# Tuning a minibinder against the trigger factor PPIase domain

The target is the FKBP-type PPIase domain of trigger factor from Deinococcus radiodurans.

Target sequence: ADQVTIQELGEGDSEEGGSYPIYLDMAEEHVRNALLGKSAGDVVDITVPAHQHGDHEHAEHTVRVKVVEVSSKKLQ

Starting minibinder: SSPMERRAERIIRKIFEEYPEFFKETGNKEDVIRHLVRIFVEGYESLTEEEFFREVYDFMRGMGIAKHIAESIADAFVEELRKLRQ

Backbone model:
Amino acid sequence: ADQVTIQELGEGDSEEGGSYPIYLDMAEEHVRNALLGKSAGDVVDITVPAHQHGDHEHAEHTVRVKVVEVSSKKLQ
Amino acid sequence: SSPMERRAERIIRKIFEEYPEFFKETGNKEDVIRHLVRIFVEGYESLTEEEFFREVYDFMRGMGIAKHIAESIADAFVEELRKLRQ
Repeated sequence: ADQVTIQELGEGDSEEGGSYPIYLDMAEEHVRNALLGKSAGDVVDITVPAHQHGDHEHAEHTVRVKVVEVSSKKLQ
Repeated sequence: SSPMERRAERIIRKIFEEYPEFFKETGNKEDVIRHLVRIFVEGYESLTEEEFFREVYDFMRGMGIAKHIAESIADAFVEELRKLRQ
């Protein structure tokens, strides 16, 4: 699959942040590894590594997503 | 590549000096840069700042980049677009 459309989930699996495609061949490795082999309906935890943004440091955390669609279409 | 594409690539690589870990985990780095160059050139030629922000933001999100990082990067892209348009 070239693309996996996800829906970000909040507390109690509420739908937050909307739905958008992930471009697997260009995505960060941890995102790609979490989504490879998944199917529509799967709920996946994606671990966002600790990172720095400007003067702030962001701790590692987990984002929970639901796979909405898996596709072979590449970004144009 | 065109002169504008080369200029865009230089600008993009400069922006990402502020995000040194970005390309360490990014798959297919050359494709990422190529797509960003295309977005930048399109933005310069035909997009409003809002449309350009959205294109960059959406691409970052499609790479799996966290919301606040995607916003920060898109802001940096808009700033560079403004400079070129002046």

All structures and changes in binding described here are computer predictions, with no bench measurements behind them.

## Helix 3 and the loop after helix 4

The first candidate carries D31Y in binder helix 3, and predicted affinity decreases. Asp31 lies against target Met26, close to the like charge of target Asp25. Tyrosine removes that charge but adds a bulky ring. The model cannot place this binder reliably, so contacts cannot explain the loss. The starting design remains the parent, meaning the best design so far, on which the next swap is made.

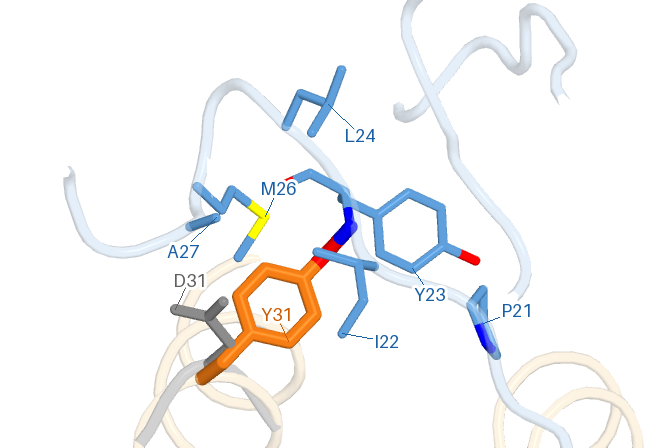
D31Y near target Tyr23, Leu24 and Met26, with the old binder overlaid on the new pose, the old side chain gray, the new one orange and target residues blue. The close-ups each come from a single predicted structure, whose polar contacts are dashed; some don't hold up in repeat predictions, and the text doesn't count them.

With G64F, in the loop after helix 4, predicted affinity increases. Gly64 only grazes the target, whereas the phenylalanine ring settles against target Ile22, Val31, Ile46, Val48 and Val63. The binder shifts, and its Glu25 and Gly27 lose their backbone hydrogen bonds to the target backbone. Covering the hydrophobic patch plausibly outweighs that cost. This candidate becomes the parent.

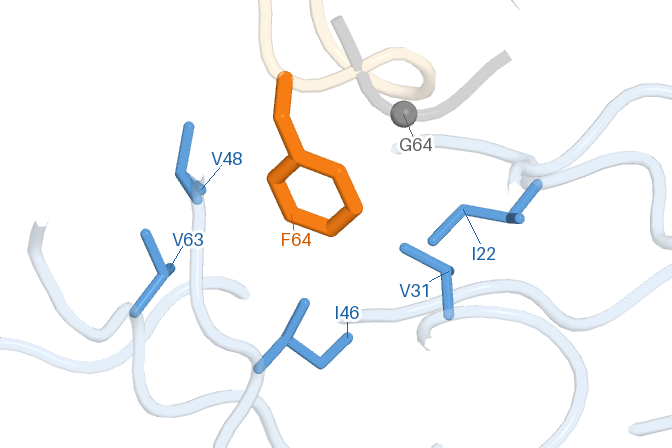
G64F among target Ile22, Val31, Ile46, Val48 and Val63.

## Helices 2 to 5 and the loops beside them

The next candidate combines E25M in helix 2, D31N in helix 3 and I69Q in helix 5, and predicted affinity decreases slightly. Met25 removes a negative charge near target Glu28 and touches target His51, while Gln69 hydrogen-bonds to target His53, which Ile69 hardly reaches. Asn31, however, gives up most of the contact with target Met26. The small loss cannot be assigned to any one swap, and none is kept.

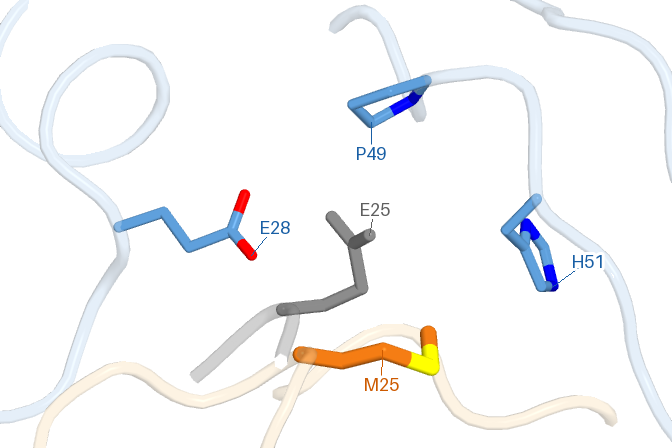
E25M beside target Glu28, Pro49 and His51.

N28D, in the loop between helices 2 and 3, decreases predicted affinity. Asn28 brushes target Asp25 and Met26, but the aspartate holds no lasting contact. In this parent's pose, an added negative charge near target Asp25 may have nothing to compensate for it. The parent stays.

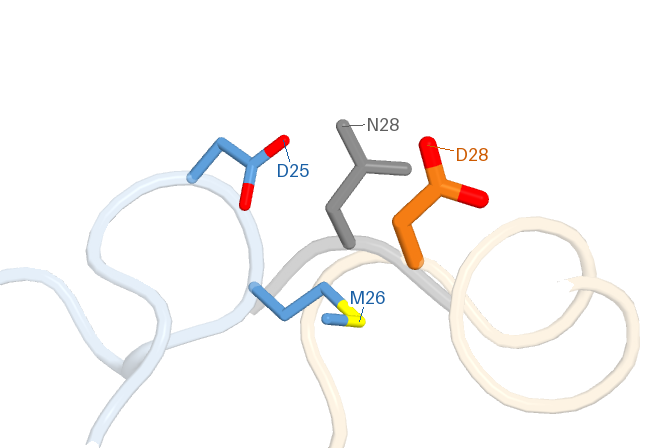
N28D next to target Asp25 and Met26.

After I69M in helix 5, predicted affinity is about the same. Methionine loses the faint contact that Ile69 has with target His53. Elsewhere, binder His35 and Arg38 pick up target Leu75, while binder Asp58 leaves target Tyr20 and binder Phe64 leaves target Val48. These changes may cancel, and the swap is not carried forward.

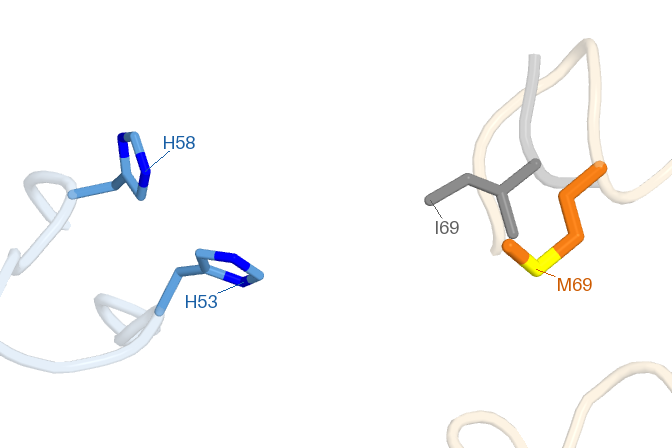
I69M with target His53 and His58.

Predicted affinity for M63V, at the end of helix 4, increases. Met63 scarcely meets target Met26, but the shorter, branched valine rests against it and makes a backbone hydrogen bond with target Glu28. The binder shifts again, restoring the backbone bonds from its Glu25 to target Glu29 and from its Gly27 to target Met26, although binder Phe64 leaves target Ile22 and some other packing is lost. A compact side chain probably lets the two backbones sit closer. This is the new parent.

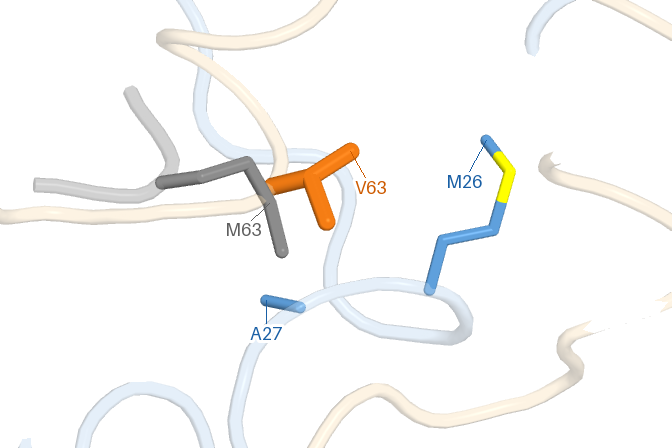
M63V beside target Met26 and Ala27.

Three loop swaps come together in T26L, N28D and F64G, and predicted affinity increases. Leu26 skims the target much as threonine does, while Asp28 gains a backbone hydrogen bond with target Asp25. In the parent, Phe64 now lies on target Glu28 instead of the hydrophobic patch, so losing the ring may cost little. Binder Glu25 also gains contacts with target Glu29 and His30.

No single swap can take the credit, and all three enter the parent. N28D alone is unfavorable in the earlier pose, so either its effect depends on its surroundings or the other swaps outweigh it.

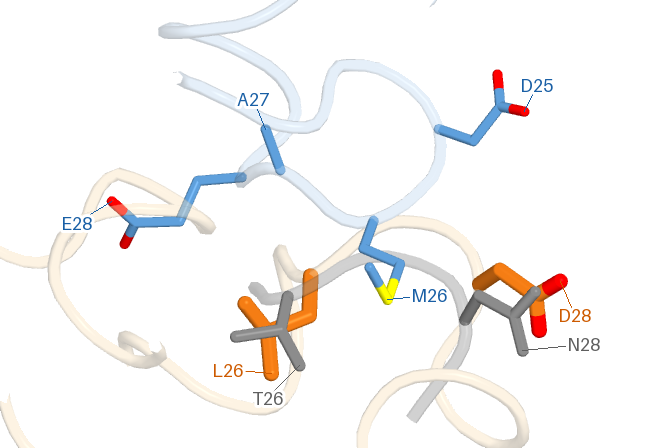
T26L and N28D along target Asp25, Met26, Ala27 and Glu28.

## Helix 2 and the target's acidic stretch

Pairing F22E with E25N, both in helix 2, decreases predicted affinity sharply. Phe22 lies against target His51, and glutamate replaces that packing with a hydrogen bond. Asn25 keeps the backbone bond to target Glu29 but loses target His30. Binder Asp28 and Asp31 also end up near target Asp25. Extra negative charge facing an acidic surface is a possible cause, and the pair is dropped.

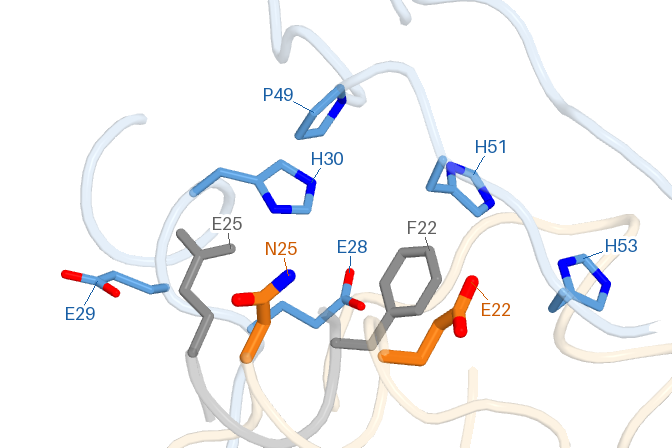
F22E and E25N with target Glu28, Glu29, His30, His51 and His53.

E25N alone leaves predicted affinity essentially unchanged. The contacts with target Glu28 and His30 go, as does the like-charge pairing, while the backbone bond to target Glu29 survives. This suggests that the preceding drop comes from Glu22 or from the combination. Binder Phe22 also loses target His51 here, so that lost packing seems insufficient to explain the drop. The parent keeps Glu25.

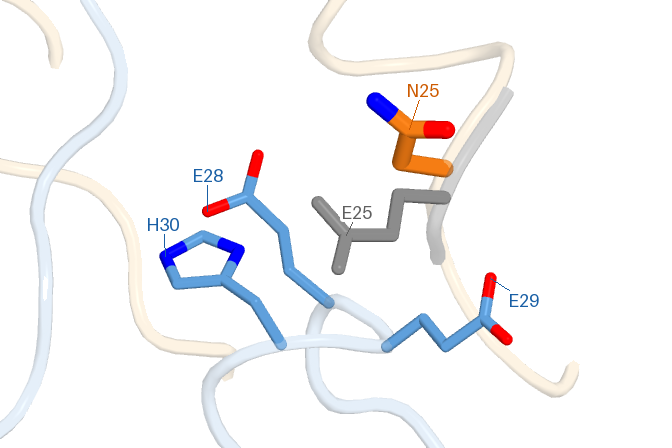
E25N facing target Glu28, Glu29 and His30.

When F22E and E25N are joined by V32A in helix 3, there is a large decrease in predicted affinity. In the parent, Val32 helps cover target Met26, and alanine would offer less surface for that job. No dependable pose emerges, though, and the helix 2 pair already does badly without V32A, so the alanine's share is unknown. None of these swaps is retained.

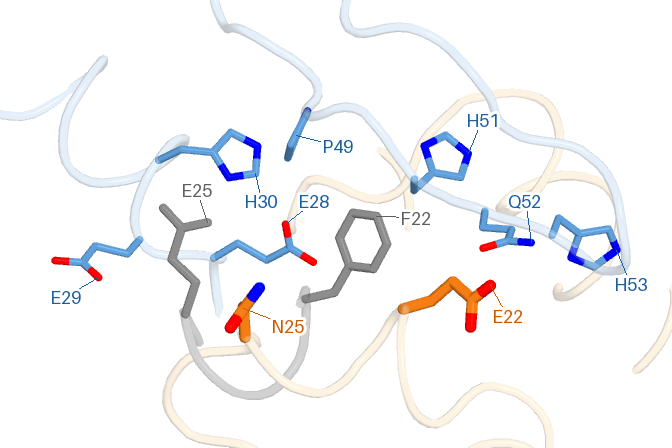
F22E and E25N near target Glu28, His30, His51, Gln52 and His53.

Reversing a charge with E25K decreases predicted affinity. Lysine might seem a natural partner for target Glu28 and Glu29, but it forms no salt bridge with either and keeps only the backbone bond to Glu29. Asparagine sheds the same contacts at no apparent cost, so their loss does not explain this result. The parent is unchanged.

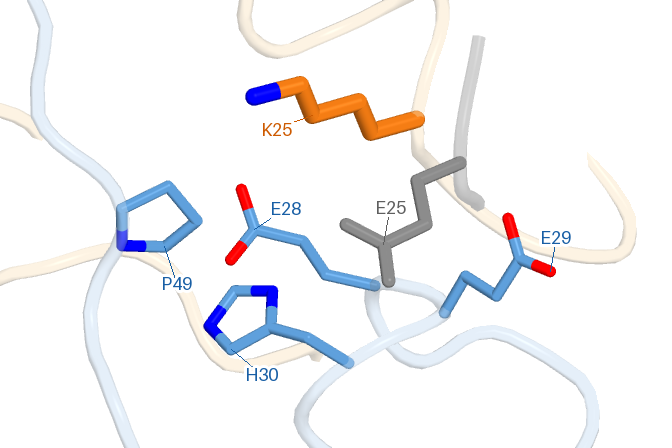
E25K beside target Glu28, Glu29, His30 and Pro49.

## Helix 5, the target's histidines and the Met26 patch

S72D in helix 5 makes little difference to predicted affinity. Like serine, aspartate sits against target His53 and hydrogen-bonds to it, so either small polar side chain appears to serve. Binder Leu26 and His68 gain some packing, while binder Phe59 loses target Tyr23. Ser72 stays in the parent.

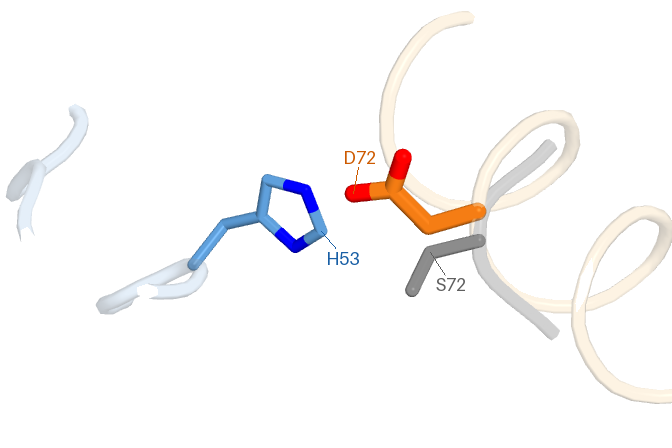
S72D next to target His53.

A candidate with F59M in helix 4 and the loop swaps D28Q and A66Y holds predicted affinity about level. Gln28 touches target Asp25 but lacks the backbone bond. Met59 keeps target Met26 and Leu75 while losing the aromatic contact with target Tyr23. Ala66 meets only target Val48, whereas Tyr66 also reaches target Val63 and hydrogen-bonds to target His61. Gains may be masking losses, and the set is left behind.

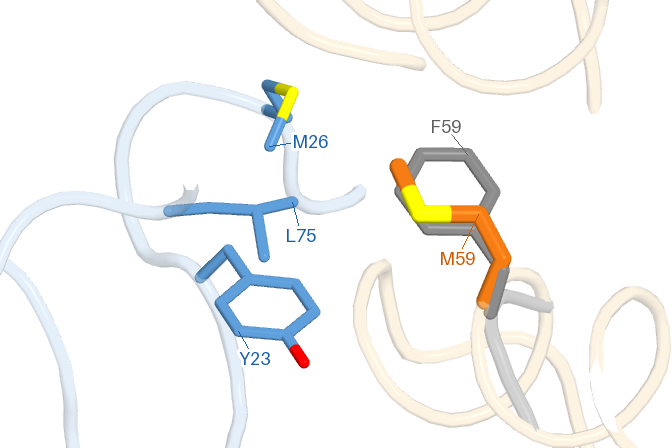
F59M among target Tyr23, Met26 and Leu75.

With E25N, V63L and S72D together, predicted affinity barely moves. Asn25 retains its backbone bond to target Glu29, and Asp72 drifts almost clear of target His53. Leu63 reproduces both the valine's packing on target Met26 and its backbone bond to target Glu28, suggesting that either branched aliphatic residue fits here. The parent stands.

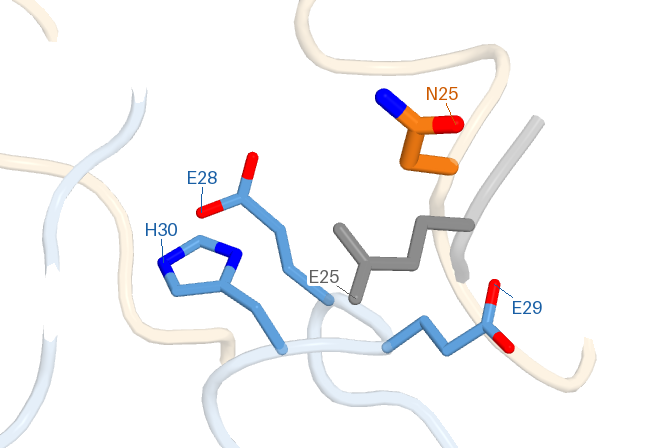
E25N alongside target Glu28, Glu29 and His30.

Combining E25N with H68S in helix 5 decreases predicted affinity. Asn25 again holds only its backbone bond. His68 lies against target His58, while the much shorter serine hardly reaches target His51, His53 or His58. Because E25N alone is neutral, losing the histidine ring is the likelier cause, although H68S is not tested separately. Neither swap is kept.

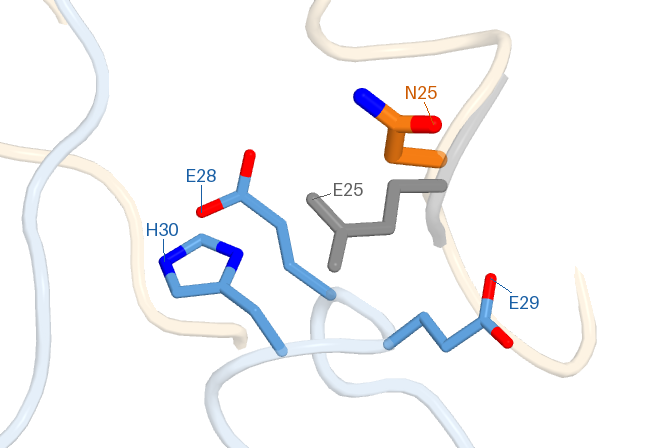
E25N with target Glu28, Glu29 and His30.

## Around target Glu28

F22K in helix 2 gives about the same predicted affinity as the parent. The side chain trades packing on target His51 for a salt bridge with target Glu28, while binder Asp28 and Asp31 approach the like charge of target Asp25. The exchange appears roughly even, which suggests that position 22 does not need a ring. The parent keeps Phe22.

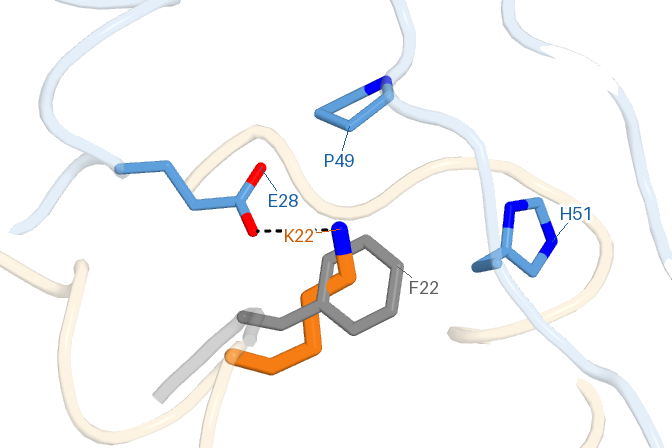
F22K near target Glu28, Pro49 and His51.

For F22E together with I65K, in the loop after helix 4, predicted affinity increases. Glu22 replaces the ring's packing on target His51 with hydrogen bonds to target His51 and His53, but sits near the negative charge of target Glu28. Lys65 lies along that same target glutamate, as isoleucine does, and adds a salt bridge to it. Binder Tyr19 gains target Gly54 and binder Glu21 gains target Gln52, while binder Glu25 draws away from target Glu28.

The lysine may offset enough repulsion for Glu22 to benefit from the histidines. However, this candidate also retains Glu25, unlike the other F22E candidates, and neither swap is tested alone. Both are carried forward.

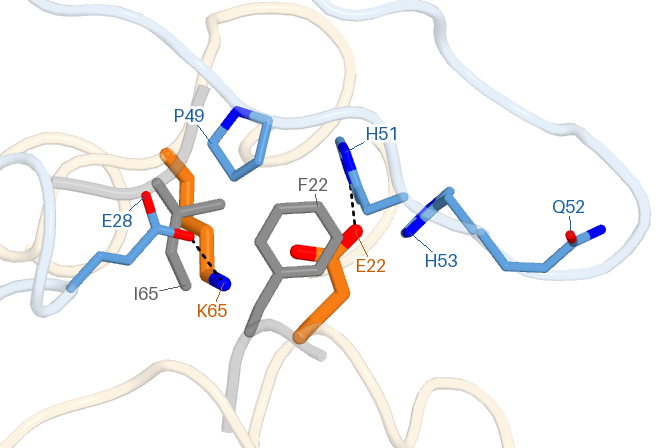
F22E and I65K with target Glu28, His51, Gln52 and His53.

## The whole interface

That candidate is the best overall. It differs from the start by F22E, T26L, N28D, M63V and I65K, its modelled interface is confident, and its predicted affinity is far higher.

Final minibinder: SSPMERRAERIIRKIFEEYPEEFKELGDKEDVIRHLVRIFVEGYESLTEEEFFREVYDFMRGVGKAKHIAESIADAFVEELRKLRQ

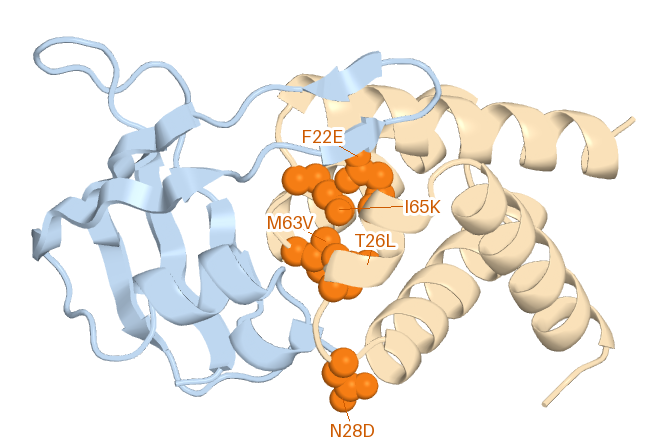
The final complex, with the target pale blue, the binder pale orange and side chains that differ from the start as orange spheres.

The predictions favor a binder that surrounds target Met26, here with Asp31, Val32, His35, Phe59 and Val63. Binder position 63 gives the clearest lesson: valine improves on methionine, and leucine appears acceptable. Around this core, binder Glu25, Gly27, Asp28, Gly62 and Val63 pair their backbones with the target's, so side chains should leave room for that close approach. A ring at binder position 64 helps in a pose where it reaches the hydrophobic patch, but the best design does without it.

At the target's histidines, the favored design offers polar partners in Glu22, His68 and Ser72, with packing from Tyr19 and Ile69. Position 68 appears to need more reach than serine provides, while position 72 also accepts aspartate. On the acidic surfaces, binder Arg61 bridges to target Glu8 and binder Lys65 to target Glu28.

The predictions argue against tyrosine at binder position 31, lysine at 25, and Glu22 paired with Asn25. New acidic residues at binder positions 22 and 28 fare well only in particular combinations, so they are best kept with the swaps that accompany them in the final design.